A shallow helical face with a loop beside it poses two chemical problems at once: small and nonpolar side chains must be covered closely, and any backbone groups buried along the way need hydrogen-bond partners. Here that surface belongs to a phosphoribosyltransferase domain-containing protein from the Parcubacteria group, and the binder is a nanobody. All structures and binding effects described are model predictions, not experimental findings.

Target sequence: MNEIVHTPNGTVEIYSWKEFQSDMYEKMLPALESIHAIQPFTSVWGPPRGGLFAAGIISYWFDIALYIHPKTNEESMLVVDDIADTGKTLSRFLPLEKRRYTIATLFYHRQSSVVPTIWLREKTTDWIKFPWERKMTPD

Starting nanobody: EVQLVESGGGQVETGGSLRLSCQASGSLSSAHINAWFRQRPGKEREFVATIEWEGDETTYGSSVKGRFTISRDNAKSTVYLQMNSLKPEDTAVYYCYAFSAGDFSWGQGTQVTVSS

Folding the sequences together gives this model.
Amino acid sequence: MNEIVHTPNGTVEIYSWKEFQSDMYEKMLPALESIHAIQPFTSVWGPPRGGLFAAGIISYWFDIALYIHPKTNEESMLVVDDIADTGKTLSRFLPLEKRRYTIATLFYHRQSSVVPTIWLREKTTDWIKFPWERKMTPD
Amino acid sequence: EVQLVESGGGQVETGGSLRLSCQASGSLSSAHINAWFRQRPGKEREFVATIEWEGDETTYGSSVKGRFTISRDNAKSTVYLQMNSLKPEDTAVYYCYAFSAGDFSWGQGTQVTVSS
């Protein structure tokens, strides 16, 4: 269960390194292994900066290329991000008829224009402080 | 909220067969993907088999292909792993796993021991 902290700018949910590790190894990676068995990934991209943390782990786990820049014509590229909040960054990977990317996120905000293939936790109105961030909230 | 319960493990001789069951409840009683993983002694957890609901696609790890069969009984919300021609190297704790977007669960595991 994540810690909730009150700040002058609102309520913050703390997402710790321990929770990130647990989420990756107990939920995200097993789910991706199951999908990979059906349709193998050959590469992974995570929108920098927040997406890189999960993408790095996935790149090592599957021994697949980690892209810094996405390839929009490569359906075997896994797209992974820390959160699908507005959906703007991820919207260019939505299915268009026969094209189908797997999109995975740690968090999903129901207001997002993109529904990931996999998401682990629902974001509410609280701001999420990811373990790699130094600031409690963005300025 | 969602629980997966494995059963059917036990001890069997080389060449024997076992059938594992994984009963799901709640939101995962009709999960998009069901899978079996195993953890052999001193080894990392490894993928065994998966079944996808919509495409009725099944896929197997190379070490079990041709010997194991995954199947699903929707009326019972149960996923099975039929394990035939068992070998000592199949000795492991077997875990069922299921997910739909946002919902994930592991079973507690069931021990399979294959004696020489």
């Amino acid at each position: 269960m994540n810690e909730i902290v009150h700040t002058p700018n609102g309520t913050v949910e703390i997402y710790s390194w321990k929770e990130f590790q647990s989420d990756m190894y107990e939920k995200m990676l097993p789910a991706l292994e199951s999908i990979h068995a059906i349709q193998p990934f050959t590469s992974v991209w995570g929108p920098p900066r927040g997406g890189l943390f999960a993408a790095g782990i996935i790149s090592y786990w599957f021994d697949i290329a980690l892209y810094i820049h996405p390839k929009t014509n490569e359906e075997s590229m896994l797209v992974v991000d820390d959160i699908a909040d507005t959906g703007k960054t991820l919207s260019r990977f939505l299915p268009l008829e026969k094209r189908r990317y797997t999109i995975a996120t740690l968090f999903y905000h129901r207001q997002s224009s993109v529904v990931p293939t996999i998401w682990l936790r629902e974001k509410t109105t609280d701001w999420i402080k990811f373990p790699w961030e130094r600031k409690m909230t963005p300025d | 909220e969602v629980q997966l319960v494995e059963s059917g493990g036990g001890q069997v001789e080389t060449g024997g067969s076992l059938r594992l069951s994984c009963q799901a409840s709640g939101s995962l009683s009709s999960a998009h993907i069901n899978a079996w993983f195993r953890q052999r002694p001193g080894k990392e957890r490894e993928f065994v088999a998966t079944i996808e609901w919509e495409g009725d696609e099944t896929t197997y790890g190379s070490s079990v292909k041709g010997r194991f069969t995954i199947s699903r009984d929707n009326a019972k919300s149960t996923v099975y792993l039929q394990m035939n021609s068992l070998k000592p190297e199949d000795t492991a704790v077997y875990y069922c796993y299921a997910f739909s977007a946002g919902d994930f669960s592991w079973g507690q595991g069931t021990q399979v021991t294959v004696s020489s």

Numbering is sequential along each chain and follows no antibody scheme. The target's helical face runs from Tyr25 to Ile38, and its loop from Pro116 to Leu120. The nanobody's framework residues Phe37, Phe47 and Trp106 rest on the helical face, while its Arg45 forms a salt bridge with target Glu26. CDR2 lies over target Ala37 and Ile38, and CDR3 spans helix and loop. This sequence is the initial working design, and every change is made in the nanobody.

With p.Gly102Ile in CDR3, predicted affinity falls sharply. Glycine forms a backbone-to-backbone hydrogen bond with target Trp119, whereas isoleucine only packs against that residue. A β-branched side chain probably restricts the conformation the bond requires, and nonpolar contact appears to be poor compensation.

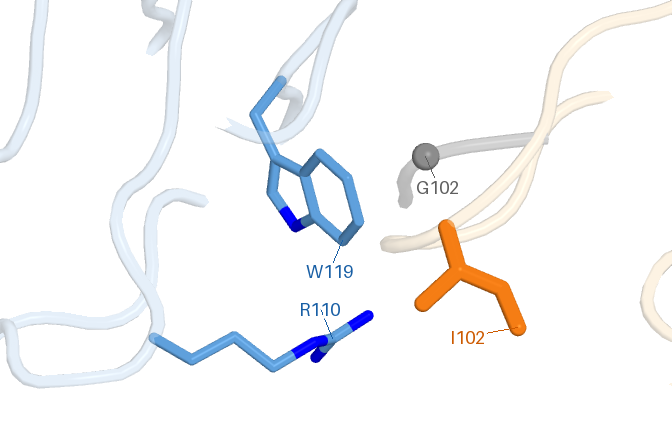
The p.Gly102Ile change near target Arg110 and Trp119, with the old side chain gray, the new one orange and target residues blue. Throughout, dashed lines are the polar contacts of just the one model drawn; a bond that most other predictions lack is treated as absent in the text.

The variant p.Ala35Tyr/p.Gly102Phe is computed to be strongly unfavorable, and no reliable binding pose emerges. Previously, Ala35 in CDR1 just grazes target Ser34, and Gly102 bonds to the target loop. Either aromatic ring could crowd a position that held almost no side chain.

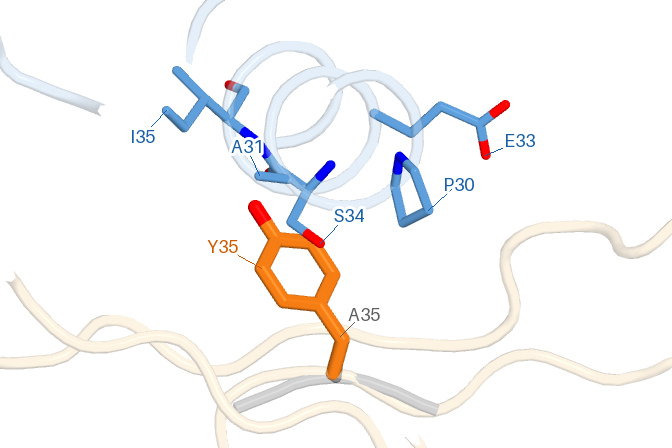
The p.Ala35Tyr change, overlaid on the earlier pose, with target Pro30, Ala31, Glu33, Ser34 and Ile35.

For p.Ile33Phe/p.Phe104His, the modelled interface deteriorates severely, leaving the nanobody's placement uncertain. Ile33 in CDR1 starts with only marginal contacts, but Phe104 in CDR3 lies against target Lys27, Ala31, Ile118, Trp119 and Leu120. A smaller, more polar histidine may suit this largely hydrophobic patch poorly, although added bulk at position 33 could also contribute.

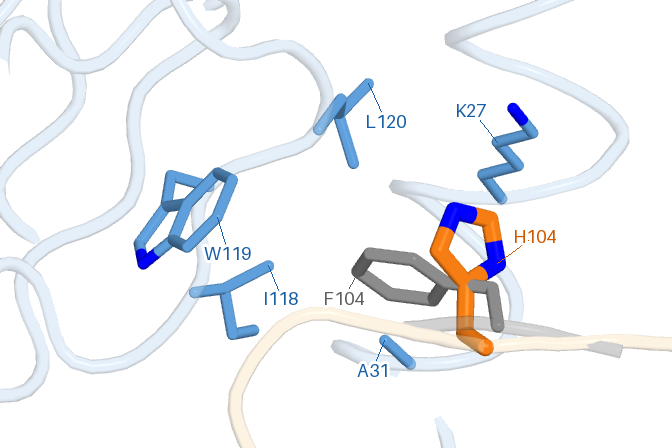
The p.Phe104His change, overlaid on the earlier pose, with target Lys27, Ala31, Ile118, Trp119 and Leu120.

Predicted affinity rises with p.Ala101Asn in CDR3. Alanine merely packs against target Trp119; asparagine hydrogen-bonds to the backbone of Thr117 and Trp119 and packs against Ile118 and Trp119. Its short amide, both donor and acceptor, seems well matched to the loop's exposed peptide groups. Elsewhere, nanobody Ile33 gains contact with target Ala31 and Ile35, and nanobody Glu57 with target Ile38, while Phe99 and Phe104 lose some packing. This variant becomes the working design.

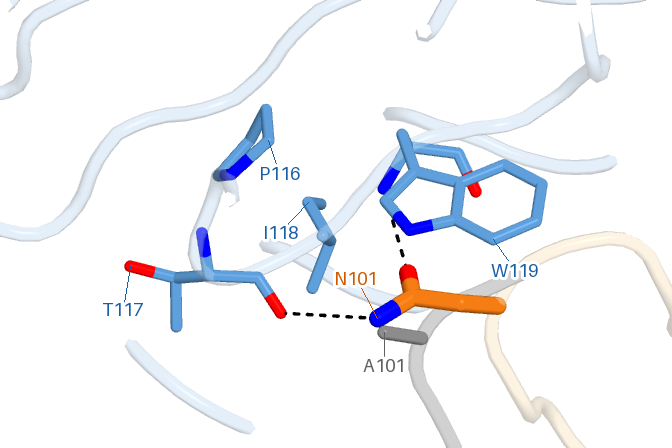
The p.Ala101Asn change beside target Pro116, Thr117, Ile118 and Trp119.

The pair p.Gly102Lys/p.Phe104Leu lowers predicted affinity steeply and yields no dependable pose. In the working design, Gly102 still bonds to target Trp119, and Phe104 now rests on target Glu26 and Lys27. Lysine may hamper the backbone pairing, and leucine lacks the ring's flat surface, but the effects cannot be separated.

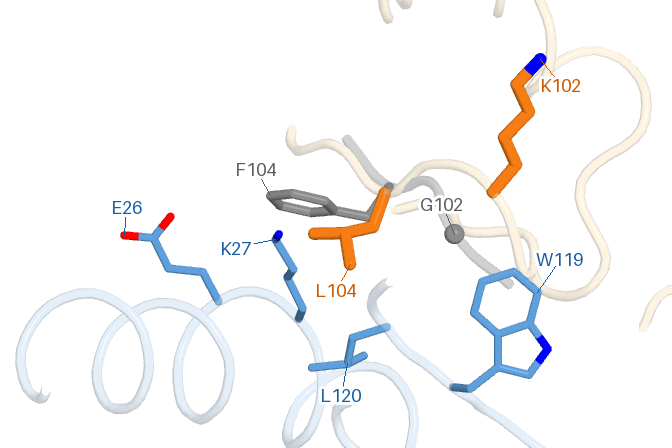
The p.Gly102Lys/p.Phe104Leu changes, overlaid on the earlier pose, with target Glu26, Lys27, Trp119 and Leu120.

Under p.Thr50Ser/p.Phe99Val, the modelled interface deteriorates greatly. Thr50 in CDR2 hydrogen-bonds to target Ser34 and packs against Ser34 and Ile38, whereas serine scarcely reaches either. In CDR3, Phe99 covers target Ala31, Ile118 and Leu120, but valine retains only Ala31. Nanobody Ile33 also loses Ala31, though Phe104 picks up Trp119 and Leu120. Thinner packing at either changed position could account for the decline.

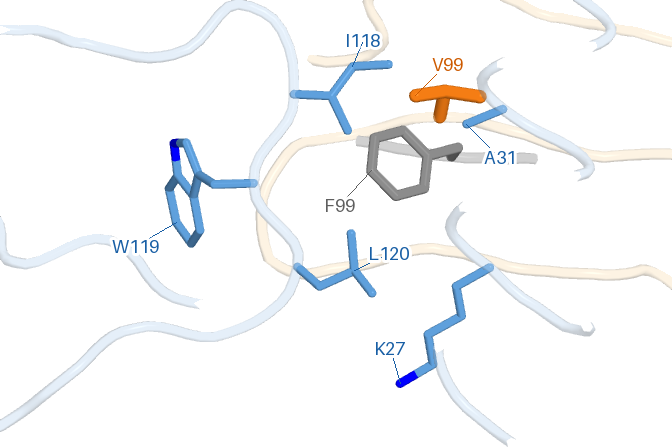
The p.Phe99Val change with target Lys27, Ala31, Ile118, Trp119 and Leu120.

The combination p.Tyr97Ile/p.Phe104Tyr is computed to be highly unfavorable, with no trustworthy pose. Tyr97 in CDR3 ordinarily hydrogen-bonds to the backbone of target Lys27 and covers Pro30 and Ala31. Isoleucine has neither its reach nor its hydroxyl, while the hydroxyl added at position 104 might be hard to accommodate near target Glu26 and Lys27.

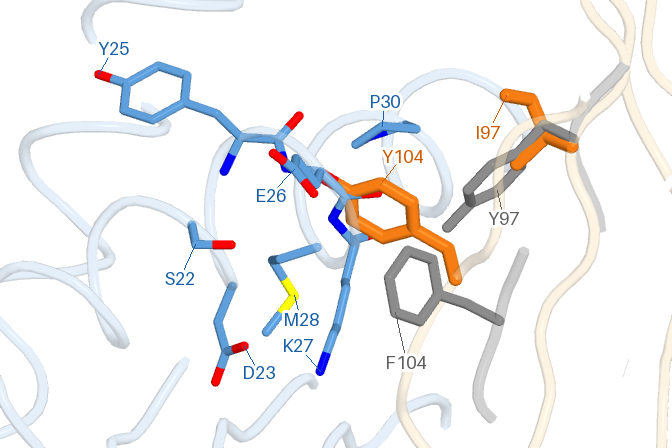
The p.Tyr97Ile/p.Phe104Tyr changes, overlaid on the earlier pose, with target residues including Tyr25, Glu26, Lys27 and Pro30.

On its own, p.Phe99Leu brings a large fall in predicted affinity, and the model settles on no convincing pose. Leucine is hydrophobic like the ring that lay against target Ala31, Ile118 and Leu120, so the difficulty is plausibly its branched shape in this space.

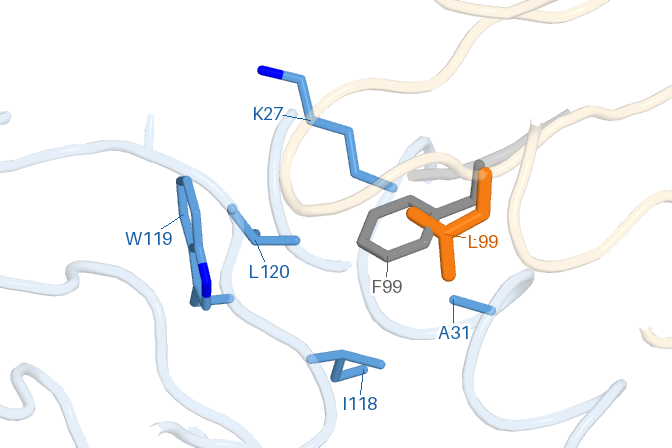
The p.Phe99Leu change, overlaid on the earlier pose, with target Lys27, Ala31, Ile118, Trp119 and Leu120.

The modelled interface deteriorates drastically with p.Glu52Tyr/p.Tyr97Lys, and the binding geometry is unresolved. Glu52 in CDR2 packs against target Ile38, where a ring may be too large. Lysine at position 97 would put a flexible, charged chain where tyrosine covers target Pro30 and Ala31, close to the target's own Lys27.

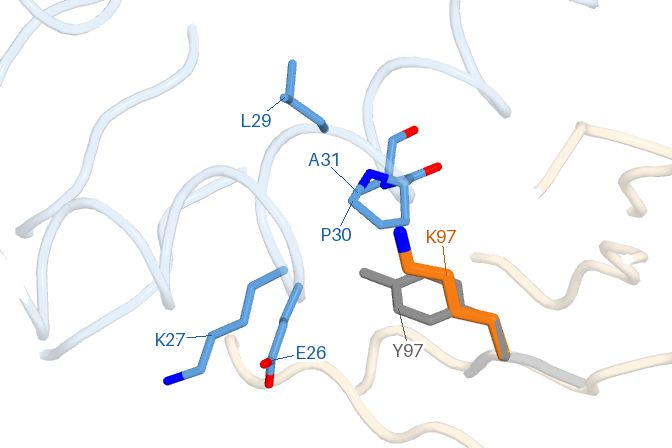
The p.Tyr97Lys change, overlaid on the earlier pose, with target Glu26, Lys27, Leu29, Pro30 and Ala31.

The variant p.Ala35Ser/p.Phe99Gly is computed to be favorable. Serine turns alanine's glancing contact with target Ser34 into a hydrogen bond. Glycine gives up the ring's packing on target Ala31, Ile118 and Leu120 and makes no persistent contact. Meanwhile, nanobody Phe104 regains target Leu120, and nanobody Ile33 loses target Ile35. The ring at position 99 is thus dispensable in this setting. Glycine may let CDR3 settle in a way that valine and leucine do not, or the new hydrogen bond may outweigh the loss. Both changes enter the working design.

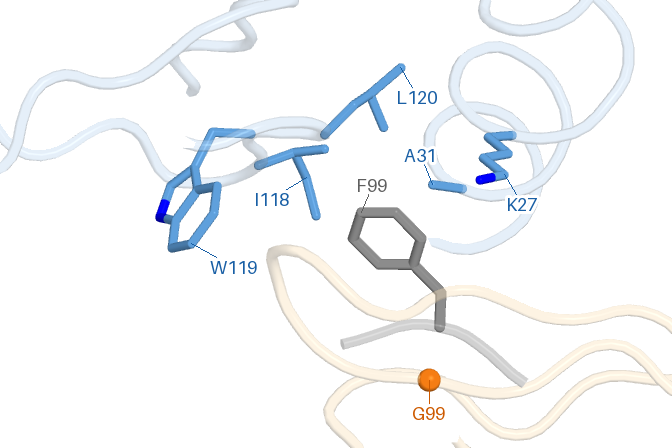
The p.Phe99Gly change with target Lys27, Ala31, Ile118, Trp119 and Leu120.

Predicted affinity falls with p.Thr59Asn/p.Tyr97His. In CDR2, asparagine keeps threonine's packing on target Ala37 and adds a hydrogen bond to its backbone. Histidine exchanges tyrosine's bonds to the backbone of target Lys27 and Ala31 for one to the Glu26 backbone, and covers Pro30 but no longer Ala31. Nanobody Trp106 also gains a hydrogen bond to Glu26. The new bonds may not repay the shorter ring's weaker hold on the helix, although position 59 could share the cost.

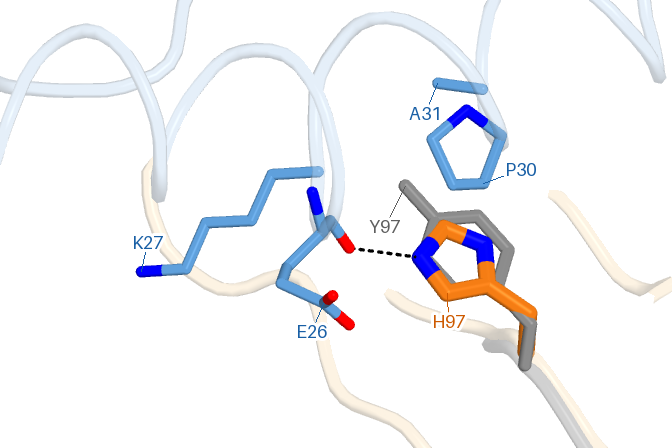
The p.Tyr97His change with target Glu26, Lys27, Pro30 and Ala31.

With p.Thr59Asp/p.Tyr97Arg, the modelled interface deteriorates markedly and no credible pose remains. Both changes put charge against nonpolar target residues: aspartate where threonine meets Ala37, and arginine where tyrosine covers Pro30 and Ala31. Stripping water from either charged group is likely to be costly.

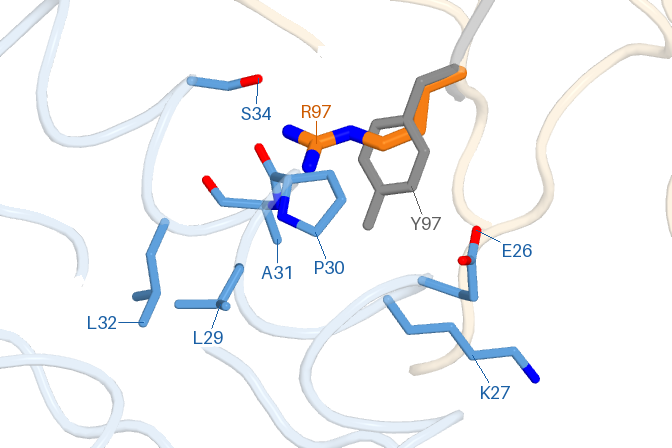
The p.Tyr97Arg change, overlaid on the earlier pose, with target residues including Glu26, Lys27, Pro30, Ala31 and Ser34.

The single change p.Phe104Ala is computed to be very unfavorable. Phenylalanine packs against target Ile118 and Leu120; alanine holds no lasting contact, and the nanobody adopts a different pose. This suggests that the ring helps fix the orientation of the whole binder.

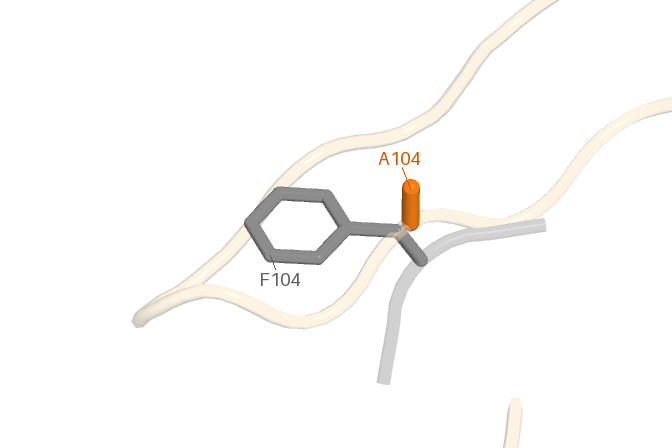
The p.Phe104Ala change, with the earlier binder overlaid on the new pose and no target residue near enough to draw.

For p.Gly102Pro/p.Phe104Ser, predicted affinity drops far below that of the working design, without a well-defined pose. Proline stiffens the backbone and lacks an amide hydrogen at the position that pairs with target Trp119. Serine removes the hydrophobic cover from target Ile118 and Leu120. Either might be enough to release the loop.

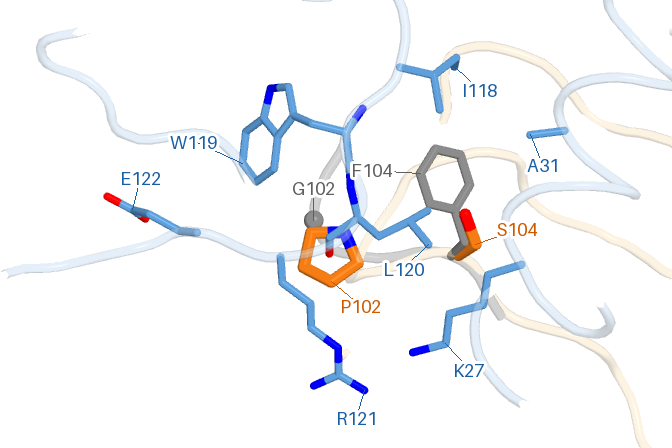
The p.Gly102Pro/p.Phe104Ser changes, overlaid on the earlier pose, with target residues including Ile118, Trp119 and Leu120.

The modelled interface improves with p.Glu52Leu/p.Trp53Val in CDR2. Leucine packs against target Ile38 as glutamate did, but offers it a nonpolar partner without a carboxylate. Neither tryptophan nor valine at position 53 keeps regular contact with the target, so contacts do not explain any contribution from that change. Nanobody Tyr97 additionally packs against target Lys27. Both changes are kept in the working design.

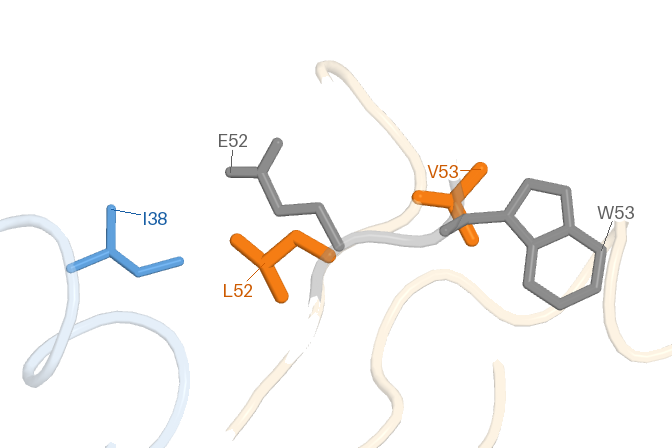
The p.Glu52Leu/p.Trp53Val changes near target Ile38.

The best design overall therefore carries p.Ala35Ser/p.Glu52Leu/p.Trp53Val/p.Phe99Gly/p.Ala101Asn. Its predicted affinity is far higher than that of the starting nanobody, and its interface is modelled with confidence.

Final nanobody: EVQLVESGGGQVETGGSLRLSCQASGSLSSAHINSWFRQRPGKEREFVATILVEGDETTYGSSVKGRFTISRDNAKSTVYLQMNSLKPEDTAVYYCYAGSNGDFSWGQGTQVTVSS

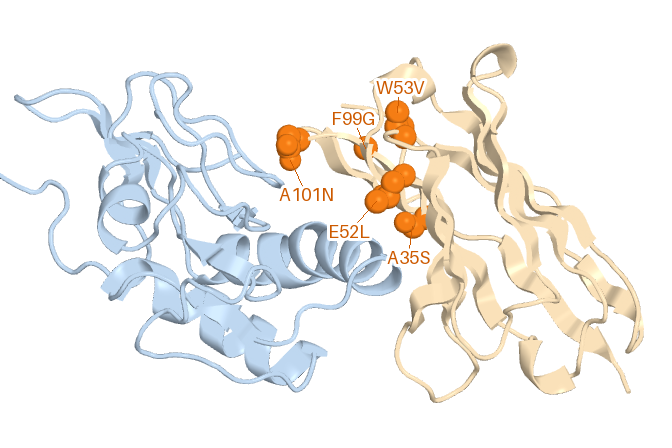
The final complex, with the target pale blue, the nanobody pale orange and side chains that differ from the start shown as orange spheres.

At the target's loop, the predictions favor a short amide at nanobody position 101 to bond with the backbone, glycine at 102 to pair with target Trp119, and phenylalanine at 104 to cover target Ile118 and Leu120. Each of these is supported by a single change.

Along the helical face, they favor tyrosine at nanobody position 97, lying over target Pro30 and Ala31 and bonding to the backbone, although it is only ever replaced alongside another residue. Paired changes also support a small hydroxyl at nanobody position 35 facing target Ser34, together with glycine at 99, and leucine at 52 against target Ile38, together with valine at 53. Nanobody Thr50 and Thr59 complete the packing around Ile38, while the framework contacts of Phe37, Arg45, Phe47 and Trp106 persist untested.

The predictions disfavor adding a side chain at nanobody position 102, shrinking the ring at 104, and placing a branched aliphatic residue at 99. Variants that introduce charge over the target's nonpolar helical residues also fare poorly, and extra hydrogen bonds offer no assured gain when they come with lost packing.